# Antibody Fv variants against the ribosome-binding ATPase YchF

The target was the bacterial ribosome-binding ATPase YchF.

Target sequence: MFLDDLGLKESGLEKLIKASYRILGLQSFLTSGEDETRAWTIKIGTKAPQAAGKIHTDFERGFIKAEVVNYKDLLEQGSLAAAREKGLVGMEGKEYVVKDGDVILFRFNV

Starting Fv, with heavy chain (HC) and light chain (LC) each numbered sequentially: VH: QVQLVQSGAEVKKPGASVKVSCKASGYTSTNINIHWVRQAPGQGLEWMGYINLARGVPKYNEKFRGKATMTSDTSASTAYMELSSLRSDDTAVYYCARQLLTRSYIDYWGQGTTVTVSS VL: DIVMTQSPSTLSASVGDRVTITCKASQDIDWYLAWYQQKPGKAPKLLISDASILRSGVPSRFSGSGSGTEFTLTISSLQPDDFATYFCQQSLSSNRTFGQGTKLEIK

This is the structural model for those sequences.
Amino acid sequence: MFLDDLGLKESGLEKLIKASYRILGLQSFLTSGEDETRAWTIKIGTKAPQAAGKIHTDFERGFIKAEVVNYKDLLEQGSLAAAREKGLVGMEGKEYVVKDGDVILFRFNV
Amino acid sequence: QVQLVQSGAEVKKPGASVKVSCKASGYTSTNINIHWVRQAPGQGLEWMGYINLARGVPKYNEKFRGKATMTSDTSASTAYMELSSLRSDDTAVYYCARQLLTRSYIDYWGQGTTVTVSS
Amino acid sequence: DIVMTQSPSTLSASVGDRVTITCKASQDIDWYLAWYQQKPGKAPKLLISDASILRSGVPSRFSGSGSGTEFTLTISSLQPDDFATYFCQQSLSSNRTFGQGTKLEIK
Repeated sequence: MFLDDLGLKESGLEKLIKASYRILGLQSFLTSGEDETRAWTIKIGTKAPQAAGKIHTDFERGFIKAEVVNYKDLLEQGSLAAAREKGLVGMEGKEYVVKDGDVILFRFNV
Repeated sequence: QVQLVQSGAEVKKPGASVKVSCKASGYTSTNINIHWVRQAPGQGLEWMGYINLARGVPKYNEKFRGKATMTSDTSASTAYMELSSLRSDDTAVYYCARQLLTRSYIDYWGQGTTVTVSS
Repeated sequence: DIVMTQSPSTLSASVGDRVTITCKASQDIDWYLAWYQQKPGKAPKLLISDASILRSGVPSRFSGSGSGTEFTLTISSLQPDDFATYFCQQSLSSNRTFGQGTKLEIK
């Protein structure tokens, strides 16, 4: 499974590849911790601040912006820097609607 | 726990080649970038390039293109760097280091491999 | 290539001092900067990523600040364990570059 290529834990991989998510109107986005990439489940149509709130409720209120790349583009390019050089990495604000398989680095006010 | 374990120290004569290995272990996907960084005695850190461990696709610092050849063995979770046509100024400690594809920074370093080139 | 310039090259200080090390980039690198600590005979250790994010397990006396072209590593109260060489590295470009290093010595 190509999501193993991002270093996802088994539970995160299960969430991302569940076909039942489509039926329930759900999708997944990805974040990285220090040692692993994690997947988070959201409703289709969720915007970036609310997606950050899935990680921790304080992150929604403190949202500044998100650096976003889709996981397929990241794997194809081989690095975040390479994807950025190809214009595949977006700097997104509060109105960004998160897409399935987005890899997101959030910036917050603390 | 993530570990990068490198092959042991090498002593070589000018004109020879050397191949340094870097085995990734612990909680590590094979689709990561392994960077190579050198440090000559008493000097700073110099980035040499990286290789994607799973896909075997290298990116070189142009200064080292032709001197260094980076390869990988995905089934062994091991990256390699071969240095050719060694000169005395290739004497250095060579580090491998991990970058997760979802992050921009290097997070874990191998212990380093000392390569000494002397006549 | 993006040139990273550290200052000072050597810094002498005493236990308990507050010290500041600076890193300048030759172009805007946003927050794509990391700080590493290296002790003699050891591999570098990541202290701070993305200019200001303290790595888990790093003492809170370490902090990073800055964005764009100027960045600062601060140690608020030096401990004996902090005498080492410090490097910054930019990661905006695929071609990574390090600063030349700052050696922090006991006065």

Every structure and outcome here reflects how a prediction model saw the interface, and none was measured in a laboratory.

Step 1. HC Arg103Gln replaced a CDR-H3 arginine that hydrogen-bonded to the backbone of target Ser32 and lay against target Ser32 and Leu105. The variant came out behind in the prediction, so the starting design remained the incumbent. The antibody could not be placed reliably on the target, which left no new contacts to explain the result.

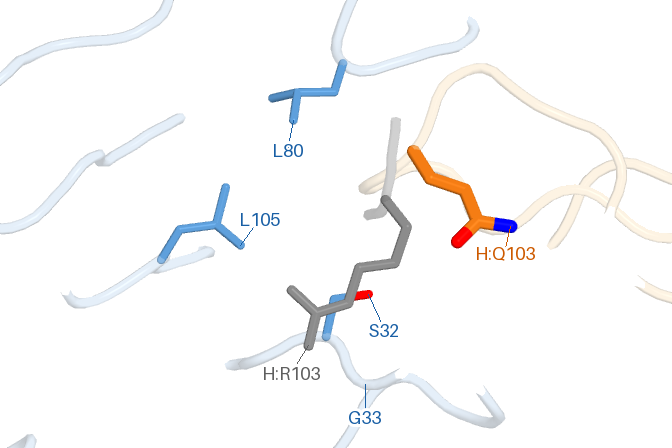
HC Arg103Gln near target Ser32, Gly33, Leu80 and Leu105, with the old side chain gray, the new one orange and target residues blue. Dashes in these pictures mark polar contacts in a single prediction; some don't hold up in repeat predictions, and the text doesn't count them.

Step 2. HC Arg103Gly removed the same side chain, which rested on target Ser32 and Leu105, altogether. The modelled interaction got much stronger, and this variant became the incumbent. Glycine only grazed target Ser32 and Leu80, and HC Thr102 lost its hydrogen bond to target Ser32. However, HC Arg98 gained hydrogen bonds to the backbone of target Glu34 and Asp35, and HC Leu100 settled against target Glu36. The benefit probably came from the rest of CDR-H3 fitting this acidic loop more closely.

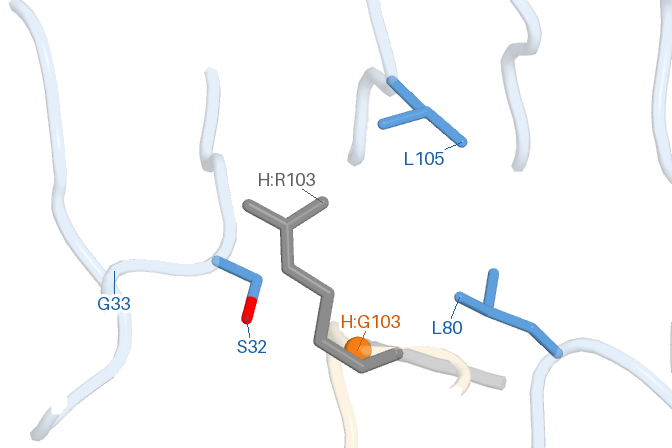
HC Arg103Gly beside target Ser32, Gly33, Leu80 and Leu105.

Step 3. HC Asn31Trp put a large aromatic ring in CDR-H1, where the asparagine lay against target Leu6. It fell far behind the incumbent in the prediction and was dropped. Tryptophan reached target Leu30, Tyr71, Leu74, Leu75 and Val103, but the antibody shifted. Although new contacts formed elsewhere, HC Tyr50 lost its hydrogen bond to target Ser79, HC Arg98 lost its bond to target Asp35, and HC Leu100 left target Glu36. In this background, reaching the hydrophobic patch apparently cost more than it returned.

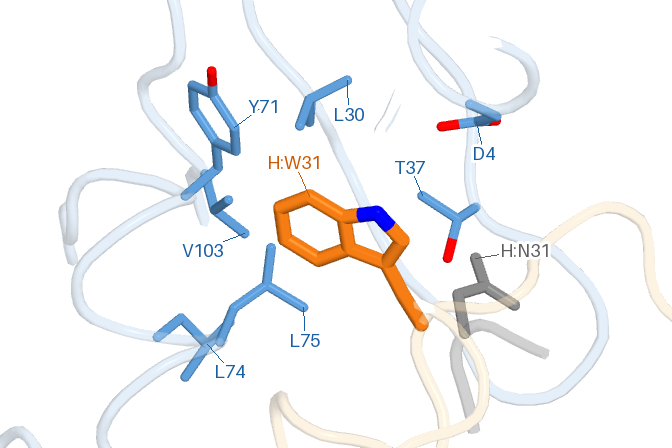
HC Asn31Trp with target Leu30, Tyr71, Leu74, Leu75 and Val103.

Step 4. LC Ser93Arg changed a CDR-L3 serine that only brushed target Ala81 and Glu85. The modelled interaction became much weaker, and the incumbent stayed. No dependable arrangement of the complex emerged. A nearby glutamate might seem to invite arginine, but the long, charged side chain may have disturbed its neighbours, LC Leu92 and Ser94, which bonded to that target helix.

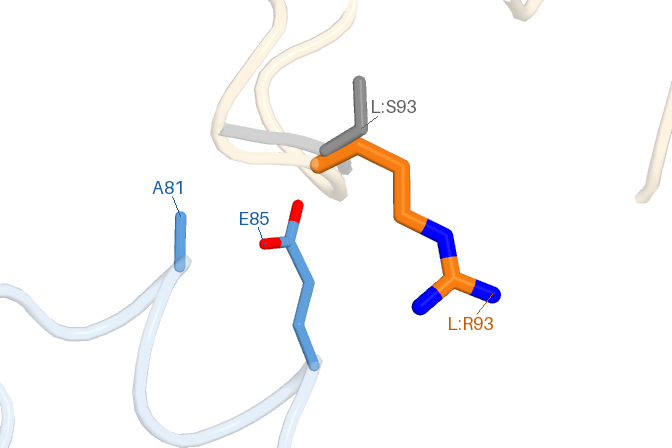
LC Ser93Arg next to target Ala81 and Glu85.

Step 5. LC Asp50Arg reversed the charge of a CDR-L2 residue in marginal contact with target Leu105 and Arg107. This variant came out ahead in the prediction and became the incumbent, carrying HC Gly103 with it. The arginine itself only skimmed target Leu105, but LC Asp30 gained a salt bridge with target Arg107. The effect seemed indirect: removing a competing negative charge may have freed target Arg107 to pair with LC Asp30.

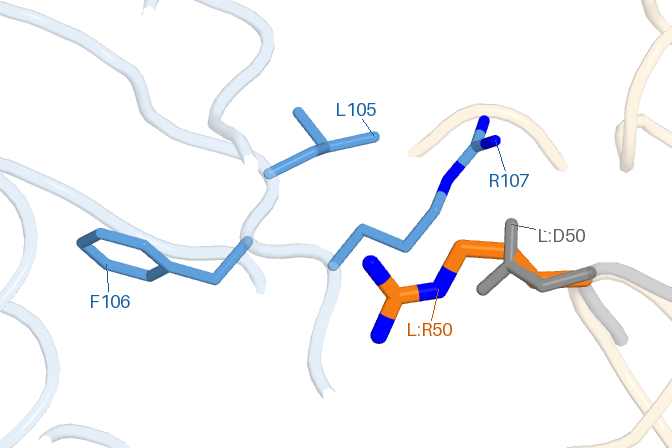
LC Asp50Arg alongside target Leu105, Phe106 and Arg107.

Step 6. HC Asp107Leu placed a hydrophobic residue at the base of CDR-H3, where the aspartate scarcely met target Glu34. The prediction put it far behind, and the aspartate was kept. The complex had no trustworthy geometry, and so slight a contact could hardly explain the loss. An aspartate here often supports the shape of CDR-H3, which leucine may have failed to do.

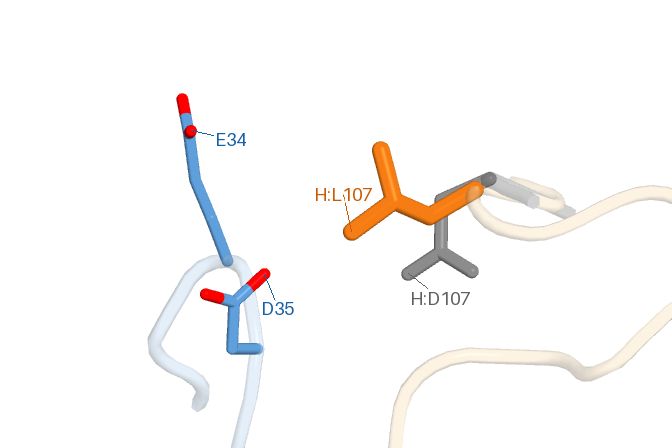
HC Asp107Leu laid onto the earlier design's pose, near target Glu34 and Asp35.

Step 7. LC Trp31Tyr exchanged one aromatic residue for another in CDR-L1, where tryptophan lay against target Arg107. The modelled interaction was essentially unchanged, so the incumbent kept tryptophan. Tyrosine preserved the arginine contact and hydrogen-bonded to target Glu67, while LC Arg50 bonded to the backbone of target Phe106. Either ring seemed an adequate surface for the target arginine, and the extra hydrogen bonds brought no clear advantage.

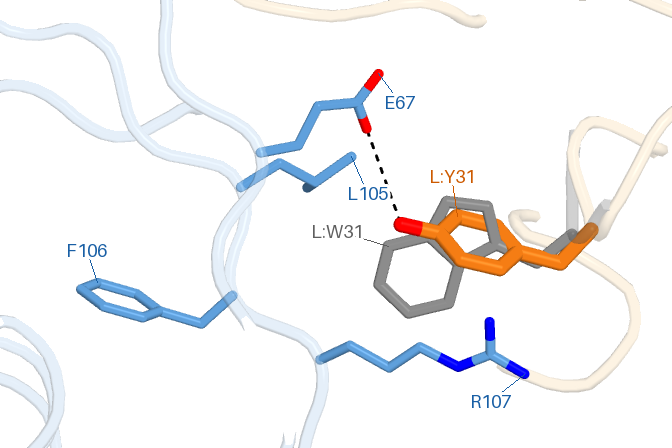
LC Trp31Tyr with target Glu67, Leu105, Phe106 and Arg107.

Step 8. HC Thr102Pro and LC Trp31Asp/Arg55Gln were made together. In CDR-H3, the threonine touched target Ser32, Thr37 and Val103 and hydrogen-bonded to that Thr37. The tryptophan rested on target Arg107, and the CDR-L2 arginine formed a salt bridge with target Glu34. The combination finished far behind in the prediction and was discarded. No reliable placement was found. Each replacement removed useful chemistry (a hydroxyl, an aromatic face or a positive charge), but this step could not apportion the blame.

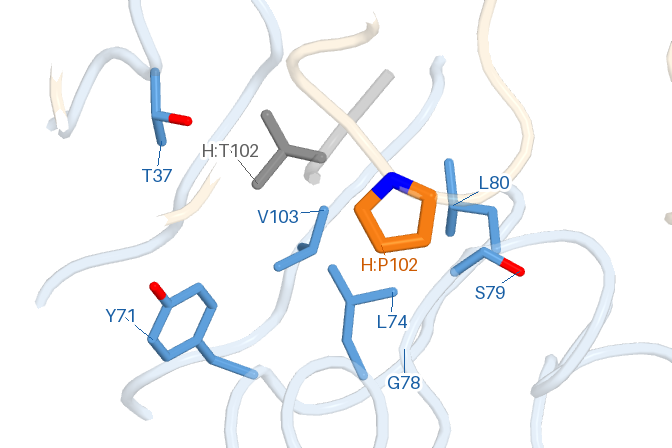
HC Thr102Pro laid onto the earlier design's pose, among target residues including Thr37, Leu74, Leu80 and Val103.

Step 9. LC Tyr32Phe took the hydroxyl from a CDR-L1 tyrosine that hydrogen-bonded to target Glu67 and Arg84 and leaned on the latter. The two designs came out about level in the prediction, and tyrosine stayed. Phenylalanine lost the hydrogen bonds but lay against target Arg84 and Leu105, while HC Ser29 met target Gly7 and HC Tyr108 met target Asp35. The ring probably mattered more than its hydroxyl, or the added packing made up the difference.

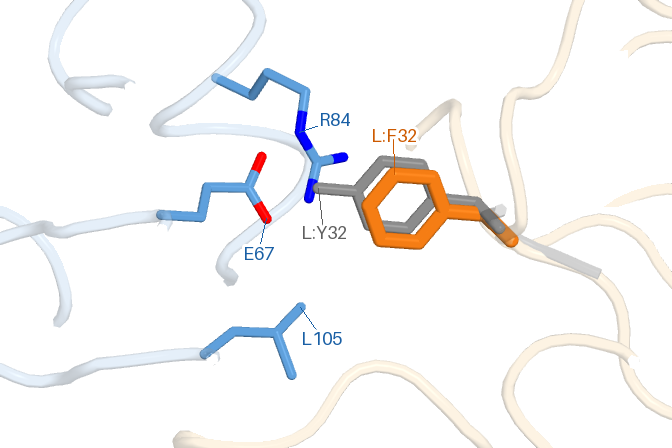
LC Tyr32Phe beside target Glu67, Arg84 and Leu105.

Step 10. LC Trp31Asp, this time alone, replaced the ring lying on target Arg107 with a short acidic side chain. The modelled interaction got much weaker, leaving the incumbent in place. The antibody's position was too uncertain to assign contacts. Since tyrosine had been tolerated, the site seemed to need a broad aromatic face more than an opposite charge. This replacement was enough to produce a loss like that in step 8, though that did not show the other two to be harmless.

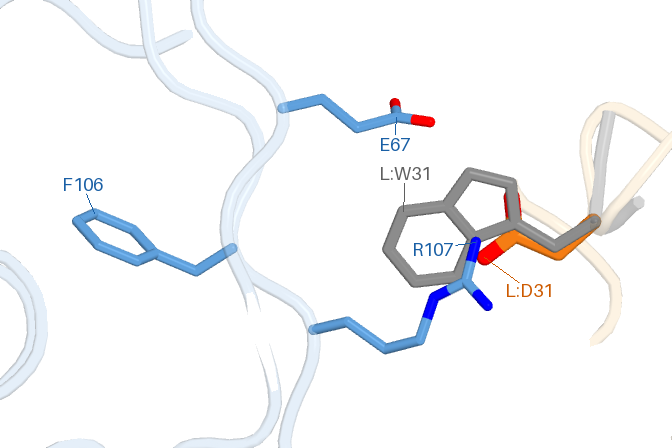
LC Trp31Asp laid onto the earlier design's pose, near target Glu67, Phe106 and Arg107.

Step 11. LC Ser93Tyr introduced a ring at the CDR-L3 position that lightly touched target Ala81 and Glu85. The prediction showed little difference, and serine was retained. Tyrosine rested against target Glu85, and HC Asn31 gained a hydrogen bond to the backbone of target Asp5. Bulk alone was therefore unlikely to explain step 4, where arginine's charge or shape was the more plausible problem.

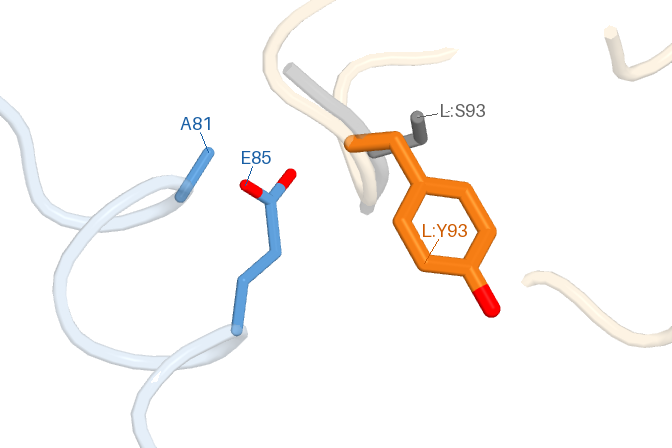
LC Ser93Tyr next to target Ala81 and Glu85.

Step 12. HC Gly103Gln added a side chain where glycine made only faint contact with target Ser32 and Leu80. The modelled interaction held roughly steady, and the incumbent kept glycine. Glutamine hydrogen-bonded to target Ser32, HC Asn31 bonded to the backbone of target Asp5, and HC Tyr108 took over from HC Arg98 in packing against target Asp35. This variant differed from that of step 1 only by LC Asp50Arg, suggesting that glutamine's value depended on its surroundings and that glycine was not essential.

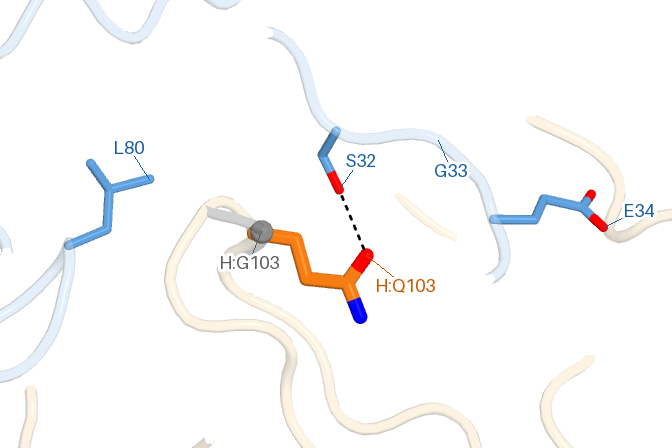
HC Gly103Gln with target Ser32, Gly33, Glu34 and Leu80.

Step 13. HC Asn31Trp/Asn52Leu/Gly103Gln altered all three heavy-chain CDRs. In the incumbent, HC Asn31 just reached target Leu75, HC Asn52 in CDR-H2 had no consistent target contact, and HC Gly103 grazed target Ser32 and Leu80. The modelled interaction got stronger, and all three replacements entered the new incumbent. Tryptophan lay against target Leu30, Tyr71 and Leu75, leucine joined it on that Leu75, and glutamine rested on target Ser32. HC Tyr27 gained contacts with target Glu36 and Thr37, while HC Arg98 and Leu100 gave up some with the acidic loop. Leucine may have helped tryptophan cover the hydrophobic patch without the shift seen in step 3. However, HC Gln103 and LC Arg50 also distinguished the two variants, so no single replacement could take the credit.

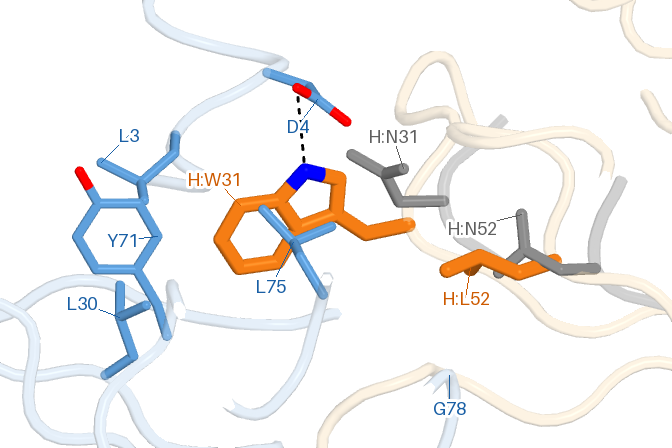
HC Asn31Trp/Asn52Leu among target residues including Leu30, Tyr71, Leu75 and Gly78.

Step 14. HC Leu101Asp put a charge in CDR-H3 where leucine nestled against target Leu74 and Leu75. The variant came out far behind in the prediction and was not kept. The antibody adopted a different pose, with aspartate hydrogen-bonding to the backbone of target Gly12 and Leu13 and touching target Leu13 and Thr37. Burying a carboxylate against leucines is costly, which probably disfavored the earlier arrangement.

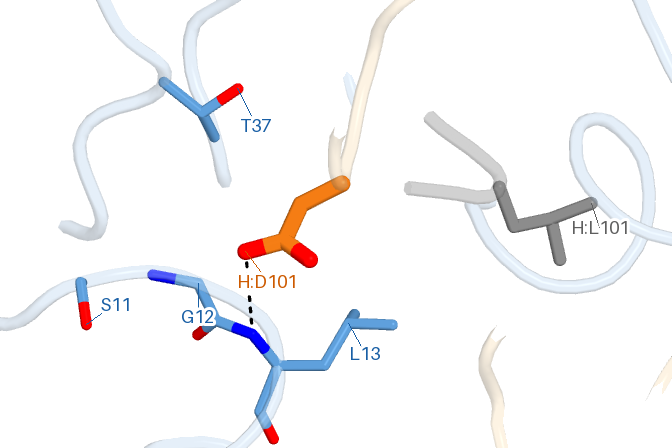
HC Leu101Asp with the old binder laid onto the new pose, near target Ser11, Gly12, Leu13 and Thr37.

Step 15. LC Leu54Ile changed the branching of a CDR-L2 side chain that hardly reached target Glu34. The prediction was close to a tie, and the incumbent stood. Isoleucine made no persistent target contact, although HC Leu100 gained one with target Asp35. The position seemed too peripheral for so conservative a replacement to matter.

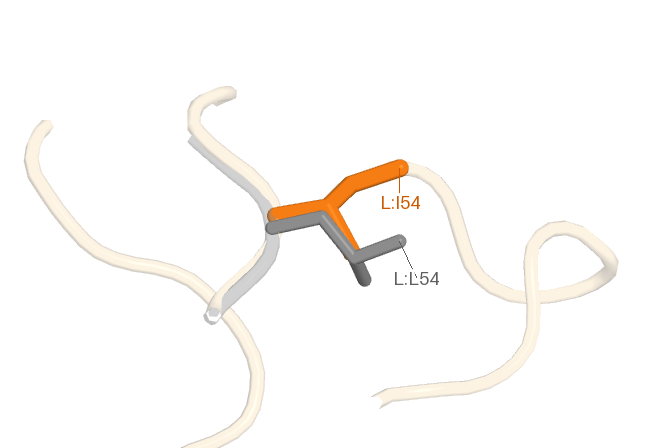
LC Leu54Ile, with no target residue close enough to be drawn.

The best design overall was that of step 13, which came out far ahead of the start in the prediction and had a confidently modelled interface. It differed from the start by HC Asn31Trp/Asn52Leu/Arg103Gln and LC Asp50Arg.

Final Fv: VH: QVQLVQSGAEVKKPGASVKVSCKASGYTSTWINIHWVRQAPGQGLEWMGYILLARGVPKYNEKFRGKATMTSDTSASTAYMELSSLRSDDTAVYYCARQLLTQSYIDYWGQGTTVTVSS VL: DIVMTQSPSTLSASVGDRVTITCKASQDIDWYLAWYQQKPGKAPKLLISRASILRSGVPSRFSGSGSGTEFTLTISSLQPDDFATYFCQQSLSSNRTFGQGTKLEIK

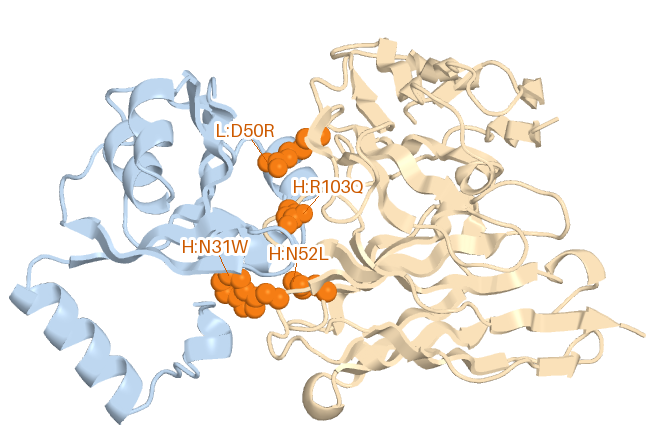
The whole final complex, with the target pale blue, the binder pale orange and side chains that differ from the start as orange spheres.

The predictions favored hydrophobic cover for the patch around target Leu75, supplied by HC Trp31, Leu52 and Leu101, although the tryptophan came out ahead only in combination. Beside that patch, HC Asn33, Tyr50 and Arg55 provided hydrogen bonds. The target's acidic Glu34–Glu36 loop was met by positive or hydrogen-bonding residues, namely HC Arg98 and Tyr108 and LC Arg55 and Ser56, while HC Thr102 bonded to target Ser32 and Thr37 on either side. Target Arg107 was best served by an aromatic ring at LC 31 and a salt bridge from LC Asp30, with arginine preferred to aspartate at LC 50. Target Arg84 accepted either tyrosine or phenylalanine at LC 32, and LC Leu92 and Ser94 bonded to the same helix. HC 103 suited glycine or, with LC Arg50 present, glutamine. The predictions disfavored aspartate at HC 101 or LC 31, arginine at LC 93 and leucine at HC 107, even though the original residues at those last two positions made almost no target contact.